# A nanobody against a dinitrogenase iron-molybdenum cofactor biosynthesis domain

The target is the dinitrogenase iron-molybdenum cofactor biosynthesis domain-containing protein of a Candidatus Bathyarchaeota archaeon.

Target sequence: MVKLKIAVPTKAYAGLEDVVSEVFGKAKTFTIVEVENGQIRNVHVIDNPAASYDYGSGPVAVKTLADLKVDFVLAAELGPGASGLLEHHNIRKVLVKPNTKVSDAVKENVAKLKV

Starting nanobody, numbered sequentially along the chain: QVQLVESGGGSVQAGGSLRLSCAASGNTSDIYNYGWFRQAPGKEREGVAALNLSVGKTYYADSVKGRFTVSLDNAKNTVYLQMNSLKPEDTALYYCAASGINFISSYFGPSYFDYWGQGTQVTVSA

Computed backbone of the complex, before any changes:
């Protein structure tokens, strides 16, 4: 049984119906999608605590995802700082187009997401 | 695979009541959510009510809160939508839906649901 936890920076609270945010660190929310054997099995949305930060939103966002034990991030853009921090926490990244529907982004990339 | 069959639609006058039924069959043990959606002519399909089986919570669109109640009879594998105080704007084709995705949110939409019934018409005359 292969279980993966995927974080998607999103714009609101619609979960699978939401879209990928243009930004990572100051995204309003993260949509957390759990996939088992290639199928979506669990979805919940969290507020991004970093969204309200004047400075240092990238590290706070990465810490938040690391604490949730996220395996992958599907994001539109990641700066080298955020990318390095994700790598440090063994969180792999996949670049996707901004404003892509979350359900589509996950389904289109699920085959690339390996343990 | 899950099959869903709706029944109980019909015509009523405003202020009346109807109860929709949705008989679920097949492999229902993996279903976490049931939902009711509706689609009026020329409009997009919208969520009406949902029931999360893992925590027993129900969710409603603002337009139907206090008037509609979703419930499940586990023994019959049948989901109900009790619709009271019906208004002409409730006129639509009503769909039952089921999801193997566990979600706990009032922000439910069609992308969450894998299984759909064929729909039952509800018509509310002024």
């Amino acid at each position: 049984m292969v279980k993966l936890k995927i974080a998607v920076p999103t714009k609101a609270y619609a979960g699978l119906e939401d879209v990928v945010s243009e930004v990572f660190g100051k995204a309003k929310t993260f949509t957390i999608v759990e996939v088992e054997n290639g199928q979506i099995r669990n979805v919940h949305v969290i507020d991004n605590p970093a969204a309200s930060y004047d400075y240092g939103s990238g590290p706070v966002a990465v810490k938040t995802l690391a604490d949730l034990k996220v395996d992958f991030v599907l994001a539109a853009e990641l700066g080298p700082g955020a990318s390095g921090l994700l790598e440090h926490h063994n969180i792999r990244k996949v670049l996707v187009k901004p404003n892509t529907k979350v359900s589509d982004a996950v389904k289109e990339n699920v085959a690339k997401l390996k343990v | 695979q899950v099959q869903l069959v709706e029944s109980g639609g019909g015509s009523v006058q405003a202020g009346g009541s109807l109860r929709l039924s949705c008989a679920a069959s097949g492999n229902t043990s993996d279903i976490y959510n049931y939902g009711w959606f509706r689609q009026a002519p020329g409009k997009e399909r919208e969520g009406v009510a949902a029931l999360n089986l893992s925590v027993g919570k129900t969710y409603y669109a603002d337009s139907v809160k206090g008037r509609f109640t979703v419930s499940l009879d586990n023994a019959k594998n049948t989901v109900y939508l009790q619709m009271n105080s019906l208004k002409p704007e409730d006129t639509a084709l009503y769909y039952c839906a089921a999801s193997g995705i566990n979600f706990i949110s009032s922000y439910f939409g069609p992308s969450y649901f894998d299984y759909w019934g064929q729909g039952t018409q509800v018509t509310v005359s002024a």

Every structure and effect on binding described here is a computed estimate, not a measurement.

## CDR3 and the neighbouring binder loops

Is changing the binder's tyrosine 112 to aspartate deleterious to binding? Yes, it is predicted to be severely so. In the parent sequence, meaning the best design so far, this CDR3 tyrosine hydrogen-bonds to the backbone of the target's Ala14 and Leu16 and rests against Gly15, Leu16 and Val43. The variant has no reliable modelled pose. Aspartate is probably too short to reach the same backbone atoms, and it brings a charge to a largely nonpolar spot.

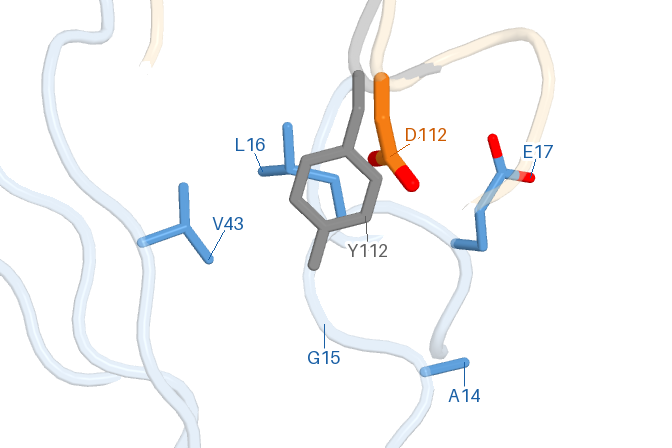
Tyrosine 112 to aspartate, laid onto the parent's pose, with the old side chain gray, the new one orange and target residues Ala14 to Glu17 and Val43 blue. In every panel, a dashed line is a polar contact in that particular model; only those that persist from model to model count as bonds in the text.

What consequence do glycine 100 to arginine, glycine 109 to proline and tyrosine 112 to aspartate have together? Predicted binding becomes far weaker. In the parent, the binder's Gly100 only grazes the target's Arg41, and Gly109 only grazes Glu17. The variant cannot be placed with confidence. Since Asp112 alone is already damaging, this step says little about the other substitutions.

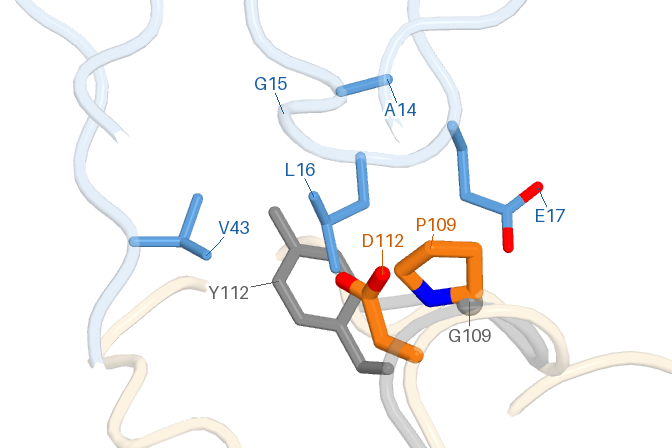
Tyrosine 112 to aspartate and glycine 109 to proline, laid onto the parent's pose beside target residues Ala14 to Glu17 and Val43.

If the aspartate 30 to asparagine variant were built, would it beat the parent sequence? Probably not; the two are predicted to be about even. This CDR1 position makes no lasting contact with the target in either form, so removing its charge seems to matter little. The parent stays.

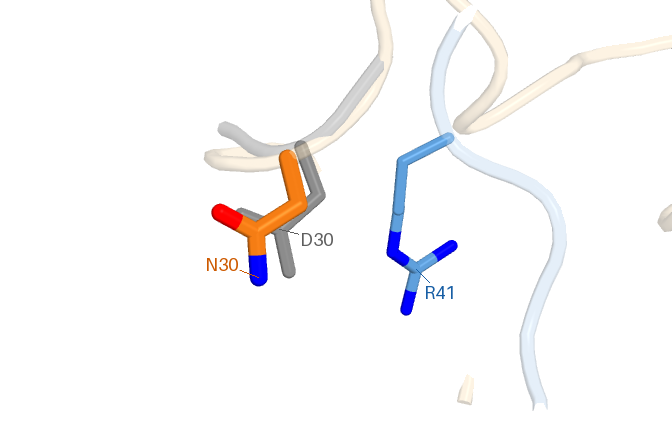
Aspartate 30 to asparagine, shown with the target's Arg41.

Would ordering threonine 58 to alanine, glycine 100 to glutamate and tyrosine 112 to leucine give you a better binder? No, the prediction is a much worse one, with no dependable pose. The binder's Thr58, in CDR2, has no steady contact to lose, and Gly100 has very little. The likeliest cause is Leu112, which is hydrophobic but lacks the hydroxyl that tyrosine offers the target's backbone. No substitution is isolated here, however.

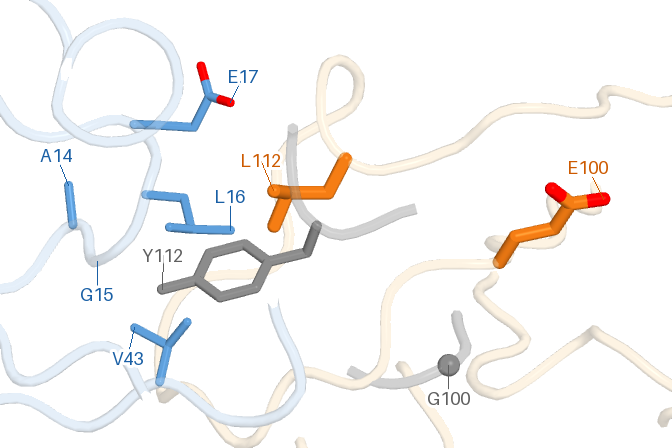
Tyrosine 112 to leucine and glycine 100 to glutamate, with target residues Ala14 to Glu17 and Val43.

## CDR3 across the target's strand and loop

How do glycine 100 to phenylalanine, isoleucine 104 to threonine and aspartate 114 to asparagine affect the favourability of binding? It goes up greatly in the prediction. Where glycine hardly reached the target's Arg41, the binder's Phe100 lies against both Gln39 and Arg41 on a target strand. An aromatic ring suits the flat ends and aliphatic stems of these long side chains.

Binder positions 104 and 114 have no steady target contact before or after. The ring is therefore the most plausible source of the gain, though it is never tested alone. All three substitutions enter the parent sequence.

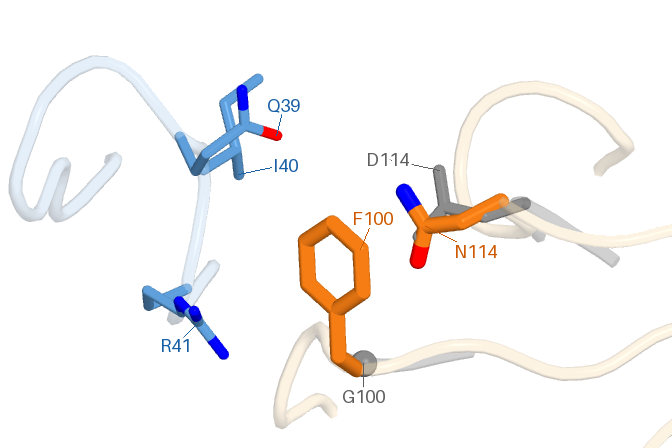
Glycine 100 to phenylalanine and aspartate 114 to asparagine, with target residues Gln39, Ile40 and Arg41.

Is it correct to say that glycine 109 to asparagine with tyrosine 112 to phenylalanine outperforms the new parent? No; the pair is predicted to underperform badly, and its pose is uncertain. In this parent, the binder's Tyr112 keeps its earlier contacts and also leans on the target's Glu17. Phenylalanine retains the ring but cannot hydrogen-bond to Ala14 or Leu16, which suggests that the hydroxyl matters. Replacing the flexible Gly109 could also strain CDR3, and the two effects cannot be separated.

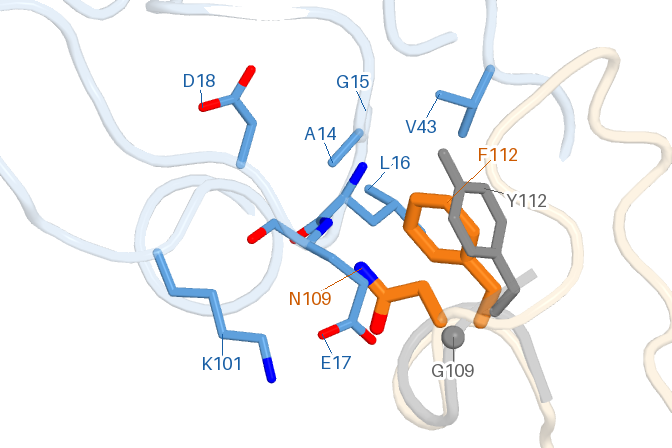
Tyrosine 112 to phenylalanine and glycine 109 to asparagine, laid onto the parent's pose near target residues Ala14 to Asp18, Val43 and Lys101.

Are phenylalanine 103 to tyrosine, tyrosine 107 to glycine and tyrosine 112 to isoleucine deleterious as a set? Yes, heavily so in the prediction, which settles on no trustworthy pose. In the parent, the binder's Phe103 just brushes the target's Val43, while Tyr107 covers Tyr13 and Ala14. Glycine removes that cover, and isoleucine cannot reproduce the hydrogen bonds of Tyr112. Both losses fall on the same target loop and may add up.

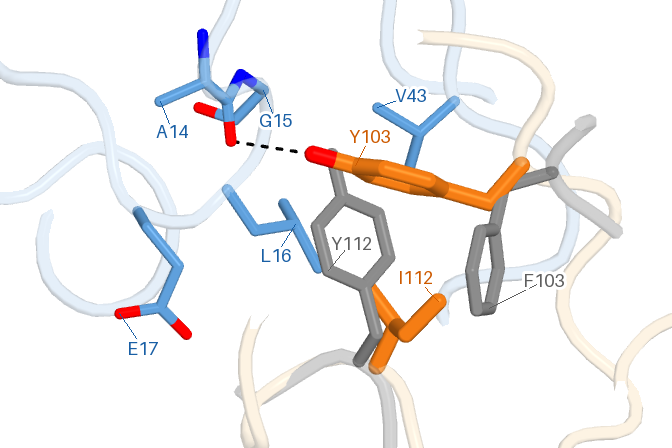
Tyrosine 112 to isoleucine and phenylalanine 103 to tyrosine, with target residues Ala14 to Glu17 and Val43.

What happens to binding with phenylalanine 100 to aspartate, tyrosine 107 to arginine and tyrosine 112 to aspartate? It is expected to become much weaker, and no convincing complex emerges. Charged groups replace the binder rings that sit on the target's Gln39 and Arg41, on Tyr13 and Ala14, and around Leu16. Asp100 could in principle pair with the target's Arg41, but nothing suggests that this offsets the losses.

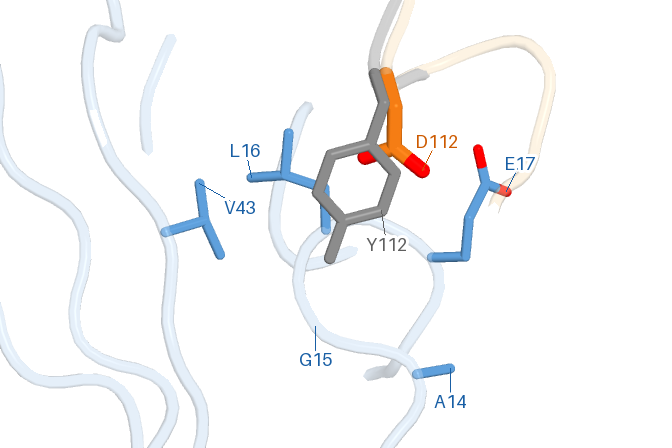
Tyrosine 112 to aspartate, laid onto the parent's pose next to target residues Ala14 to Glu17 and Val43.

Would a variant carrying isoleucine 101 to tyrosine, glycine 109 to proline and tyrosine 112 to phenylalanine beat the parent? Probably not; it is predicted to fall far short, without a credible pose. In the parent, the binder's Ile101 fits against Ile40 and Asn42 of the target strand. Tyrosine may be too large there, proline restricts the loop's backbone, and Phe112 again lacks the hydroxyl. Any of these could contribute.

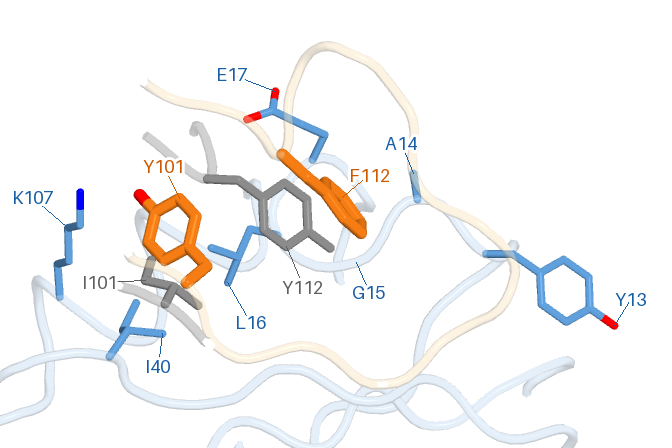
Tyrosine 112 to phenylalanine and isoleucine 101 to tyrosine, with target residues Tyr13 to Glu17, Ile40 and Lys107.

## The polar patch around the target's Glu17

Would ordering serine 111 to isoleucine get you a better binder? No, a worse one is predicted. The binder's Ser111 hydrogen-bonds through its backbone to the target's Glu17, and through its side chain to Glu17, Lys101 and Ser103. Isoleucine still touches Glu17 but makes none of these bonds, and the neighbouring Tyr112 loses its own contact with Glu17. This patch appears to need a small polar partner, and extra hydrophobic bulk does not compensate.

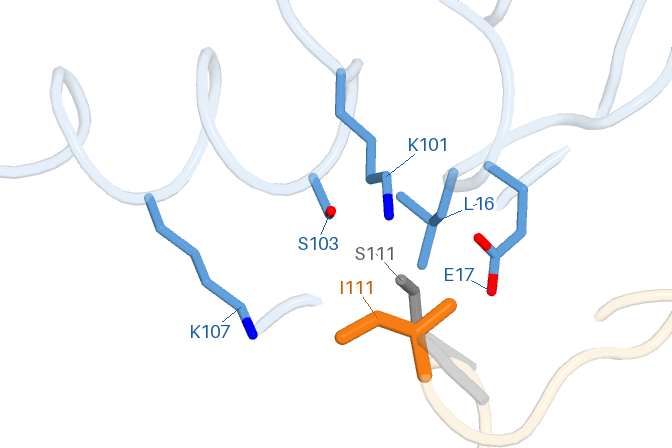
Serine 111 to isoleucine, with target residues Leu16, Glu17, Lys101, Ser103 and Lys107.

## The target's Val43 and the binder's outer positions

How is the favourability of binding affected by valine 55 to isoleucine and phenylalanine 103 to tryptophan? It is predicted to rise. The binder's Trp103 settles onto the target's Val43, which phenylalanine only skimmed, and the larger ring plausibly covers more of that nonpolar side chain. Position 55, in CDR2, has no steady target contact either way. The contacts point to the tryptophan, but the gain belongs to the pair, and both are carried forward.

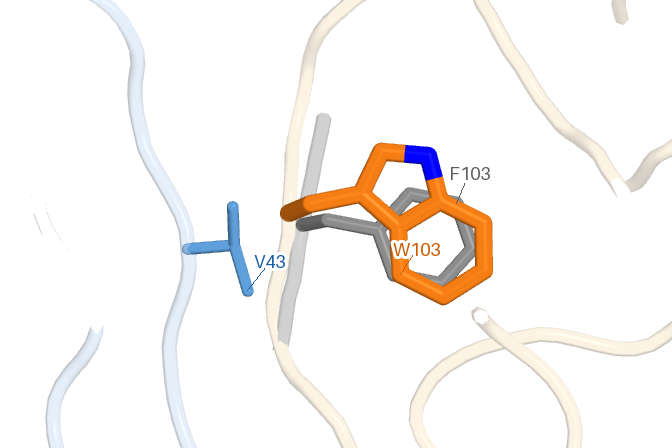
Phenylalanine 103 to tryptophan, with the target's Val43.

Is it fair to say that asparagine 33 to tyrosine outperforms this parent? Yes, it is predicted to bind better. Neither residue at this CDR1 position holds a contact with the target, and the binder's Tyr112 even loses its packing against the target's Gly15. The contacts do not explain the gain, although an indirect effect on loop shape is possible. Tyr33 joins the parent sequence.

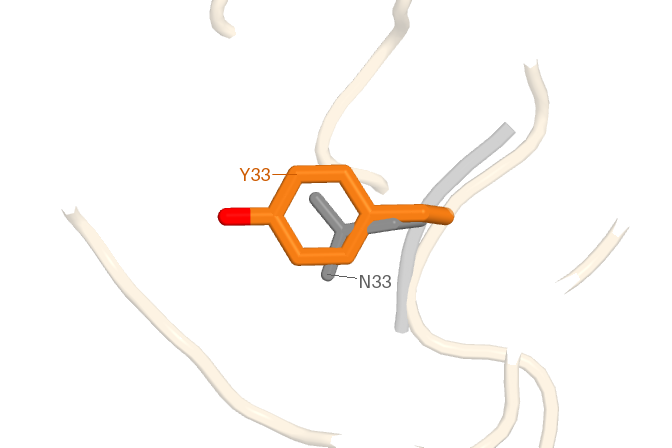
Asparagine 33 to tyrosine, with no target residue close enough to be drawn.

## The aromatic side chains of CDR3

Do phenylalanine 100 to aspartate, tyrosine 107 to arginine and tyrosine 112 to glutamate harm binding? Yes, the predicted harm is large, and the variant finds no secure position on the target. In this parent, the binder's Phe100 still meets the target's Gln39 and Arg41, and Tyr107 now lies against Ala14 and Glu17. Glutamate reaches farther than aspartate at 112, but it has no ring and cannot donate a hydrogen bond to a backbone carbonyl. As before, charges seem a poor replacement for this set of rings.

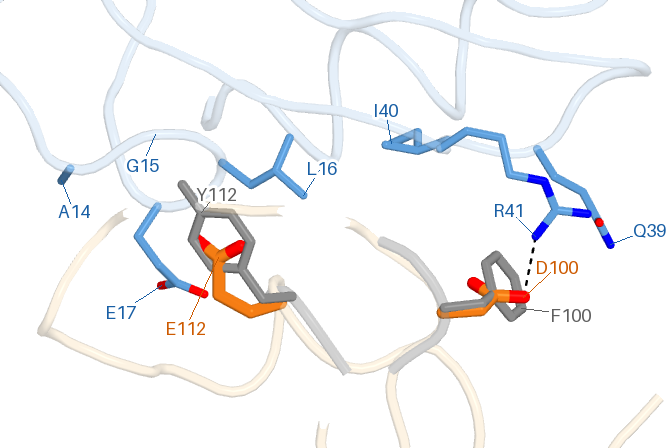
Tyrosine 112 to glutamate and phenylalanine 100 to aspartate, with target residues Ala14 to Glu17 and Gln39 to Arg41.

What follows from tyrosine 107 to leucine, proline 110 to lysine and tyrosine 112 to asparagine? Modelled binding becomes far weaker. This time there is a pose to inspect. The binder's Leu107 keeps contact with the target's Ala14 but loses Glu17. Lys110, like the proline before it, only skirts Glu17 and forms no salt bridge.

The binder's Asn112 makes glancing contact with the target's Leu16 and Glu17, losing both the backbone hydrogen bonds and the packing on Val43. A polar group alone seems insufficient here without tyrosine's reach and ring, though the other substitutions may share in the decline.

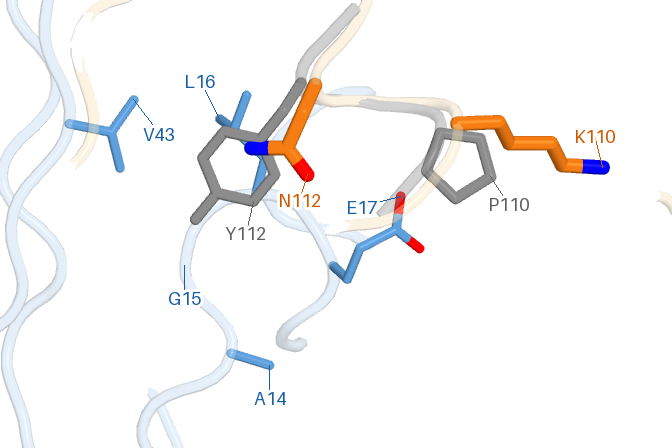
Tyrosine 112 to asparagine and proline 110 to lysine, with target residues Ala14 to Glu17 and Val43.

## CDR1 and CDR2

If you built tyrosine 32 to asparagine, would it beat the parent? Probably not; the prediction puts them about level. This CDR1 position has no persistent target contact with either side chain, which fits its tolerance of losing a ring. The substitution is not kept.

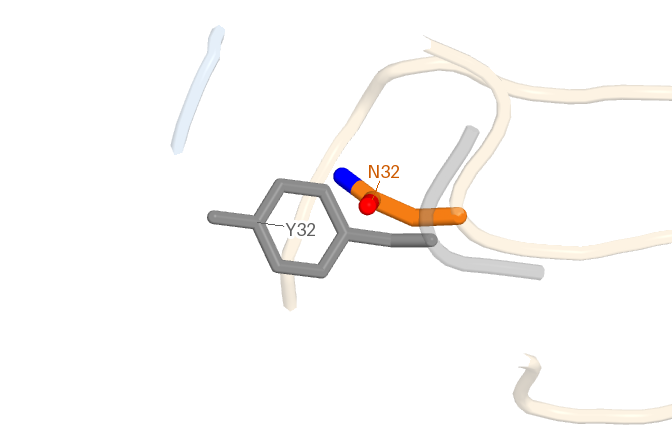
Tyrosine 32 to asparagine, with no target residue near enough to be shown.

Would ordering serine 54 to asparagine give you a better binder? No, the expectation is a roughly equivalent one. Neither residue at this CDR2 position engages the target steadily. The binder's Tyr112 regains its contact with the target's Gly15, with no clear benefit, so the parent sequence stands.

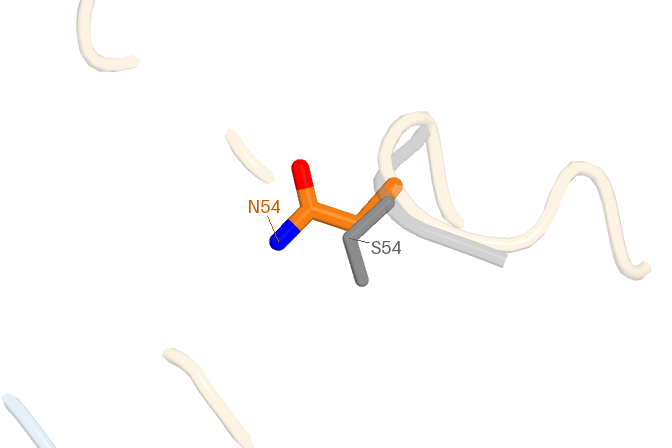
Serine 54 to asparagine, with no target residue within drawing range.

## What this target wants from a binder

The best design overall carries asparagine 33 to tyrosine, valine 55 to isoleucine, glycine 100 to phenylalanine, phenylalanine 103 to tryptophan, isoleucine 104 to threonine and aspartate 114 to asparagine. It is predicted to bind far better than the starting nanobody, and its interface is modelled with confidence.

Final sequence: QVQLVESGGGSVQAGGSLRLSCAASGNTSDIYYYGWFRQAPGKEREGVAALNLSIGKTYYADSVKGRFTVSLDNAKNTVYLQMNSLKPEDTALYYCAASFINWTSSYFGPSYFNYWGQGTQVTVSA

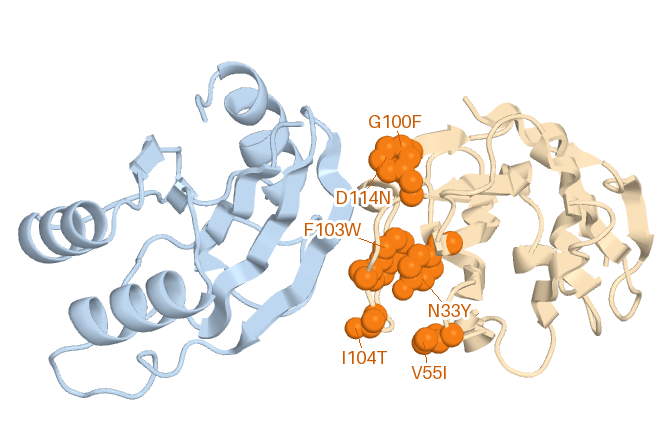
The whole final complex, with the target pale blue, the binder pale orange and the side chains that differ from the start as orange spheres.

The predictions favor an interface carried by CDR3. Along the target strand, the binder's Asn102 pairs backbone to backbone with Arg41 and Val43, while Ile101 sits against Ile40 and Asn42. Large aromatic side chains are favored on either side: Phe100 over the target's Gln39 and Arg41, and Trp103 over Val43. Each arrived with other substitutions, so its individual contribution is inferred.

At the target's loop, the predictions favor tyrosine at binder position 112, with its hydroxyl on the backbone of Ala14 and Leu16 and its ring against Leu16, Glu17 and Val43. They also favor a small hydrogen-bonding side chain at 111, where serine meets the target's Glu17, Lys101 and Ser103. The binder's Tyr107 adds cover over Ala14 and Glu17, though it is only ever changed alongside Tyr112. Away from the contacts, Tyr33 is favored for reasons that remain unclear, while the substitutions at 30, 32 and 54 make little difference.

Above all, the predictions argue against replacing Tyr112, since every variant without it fares far worse. They also discourage a bulky hydrophobic residue at 111 and, less conclusively, charged side chains in place of the rings at 100 and 107.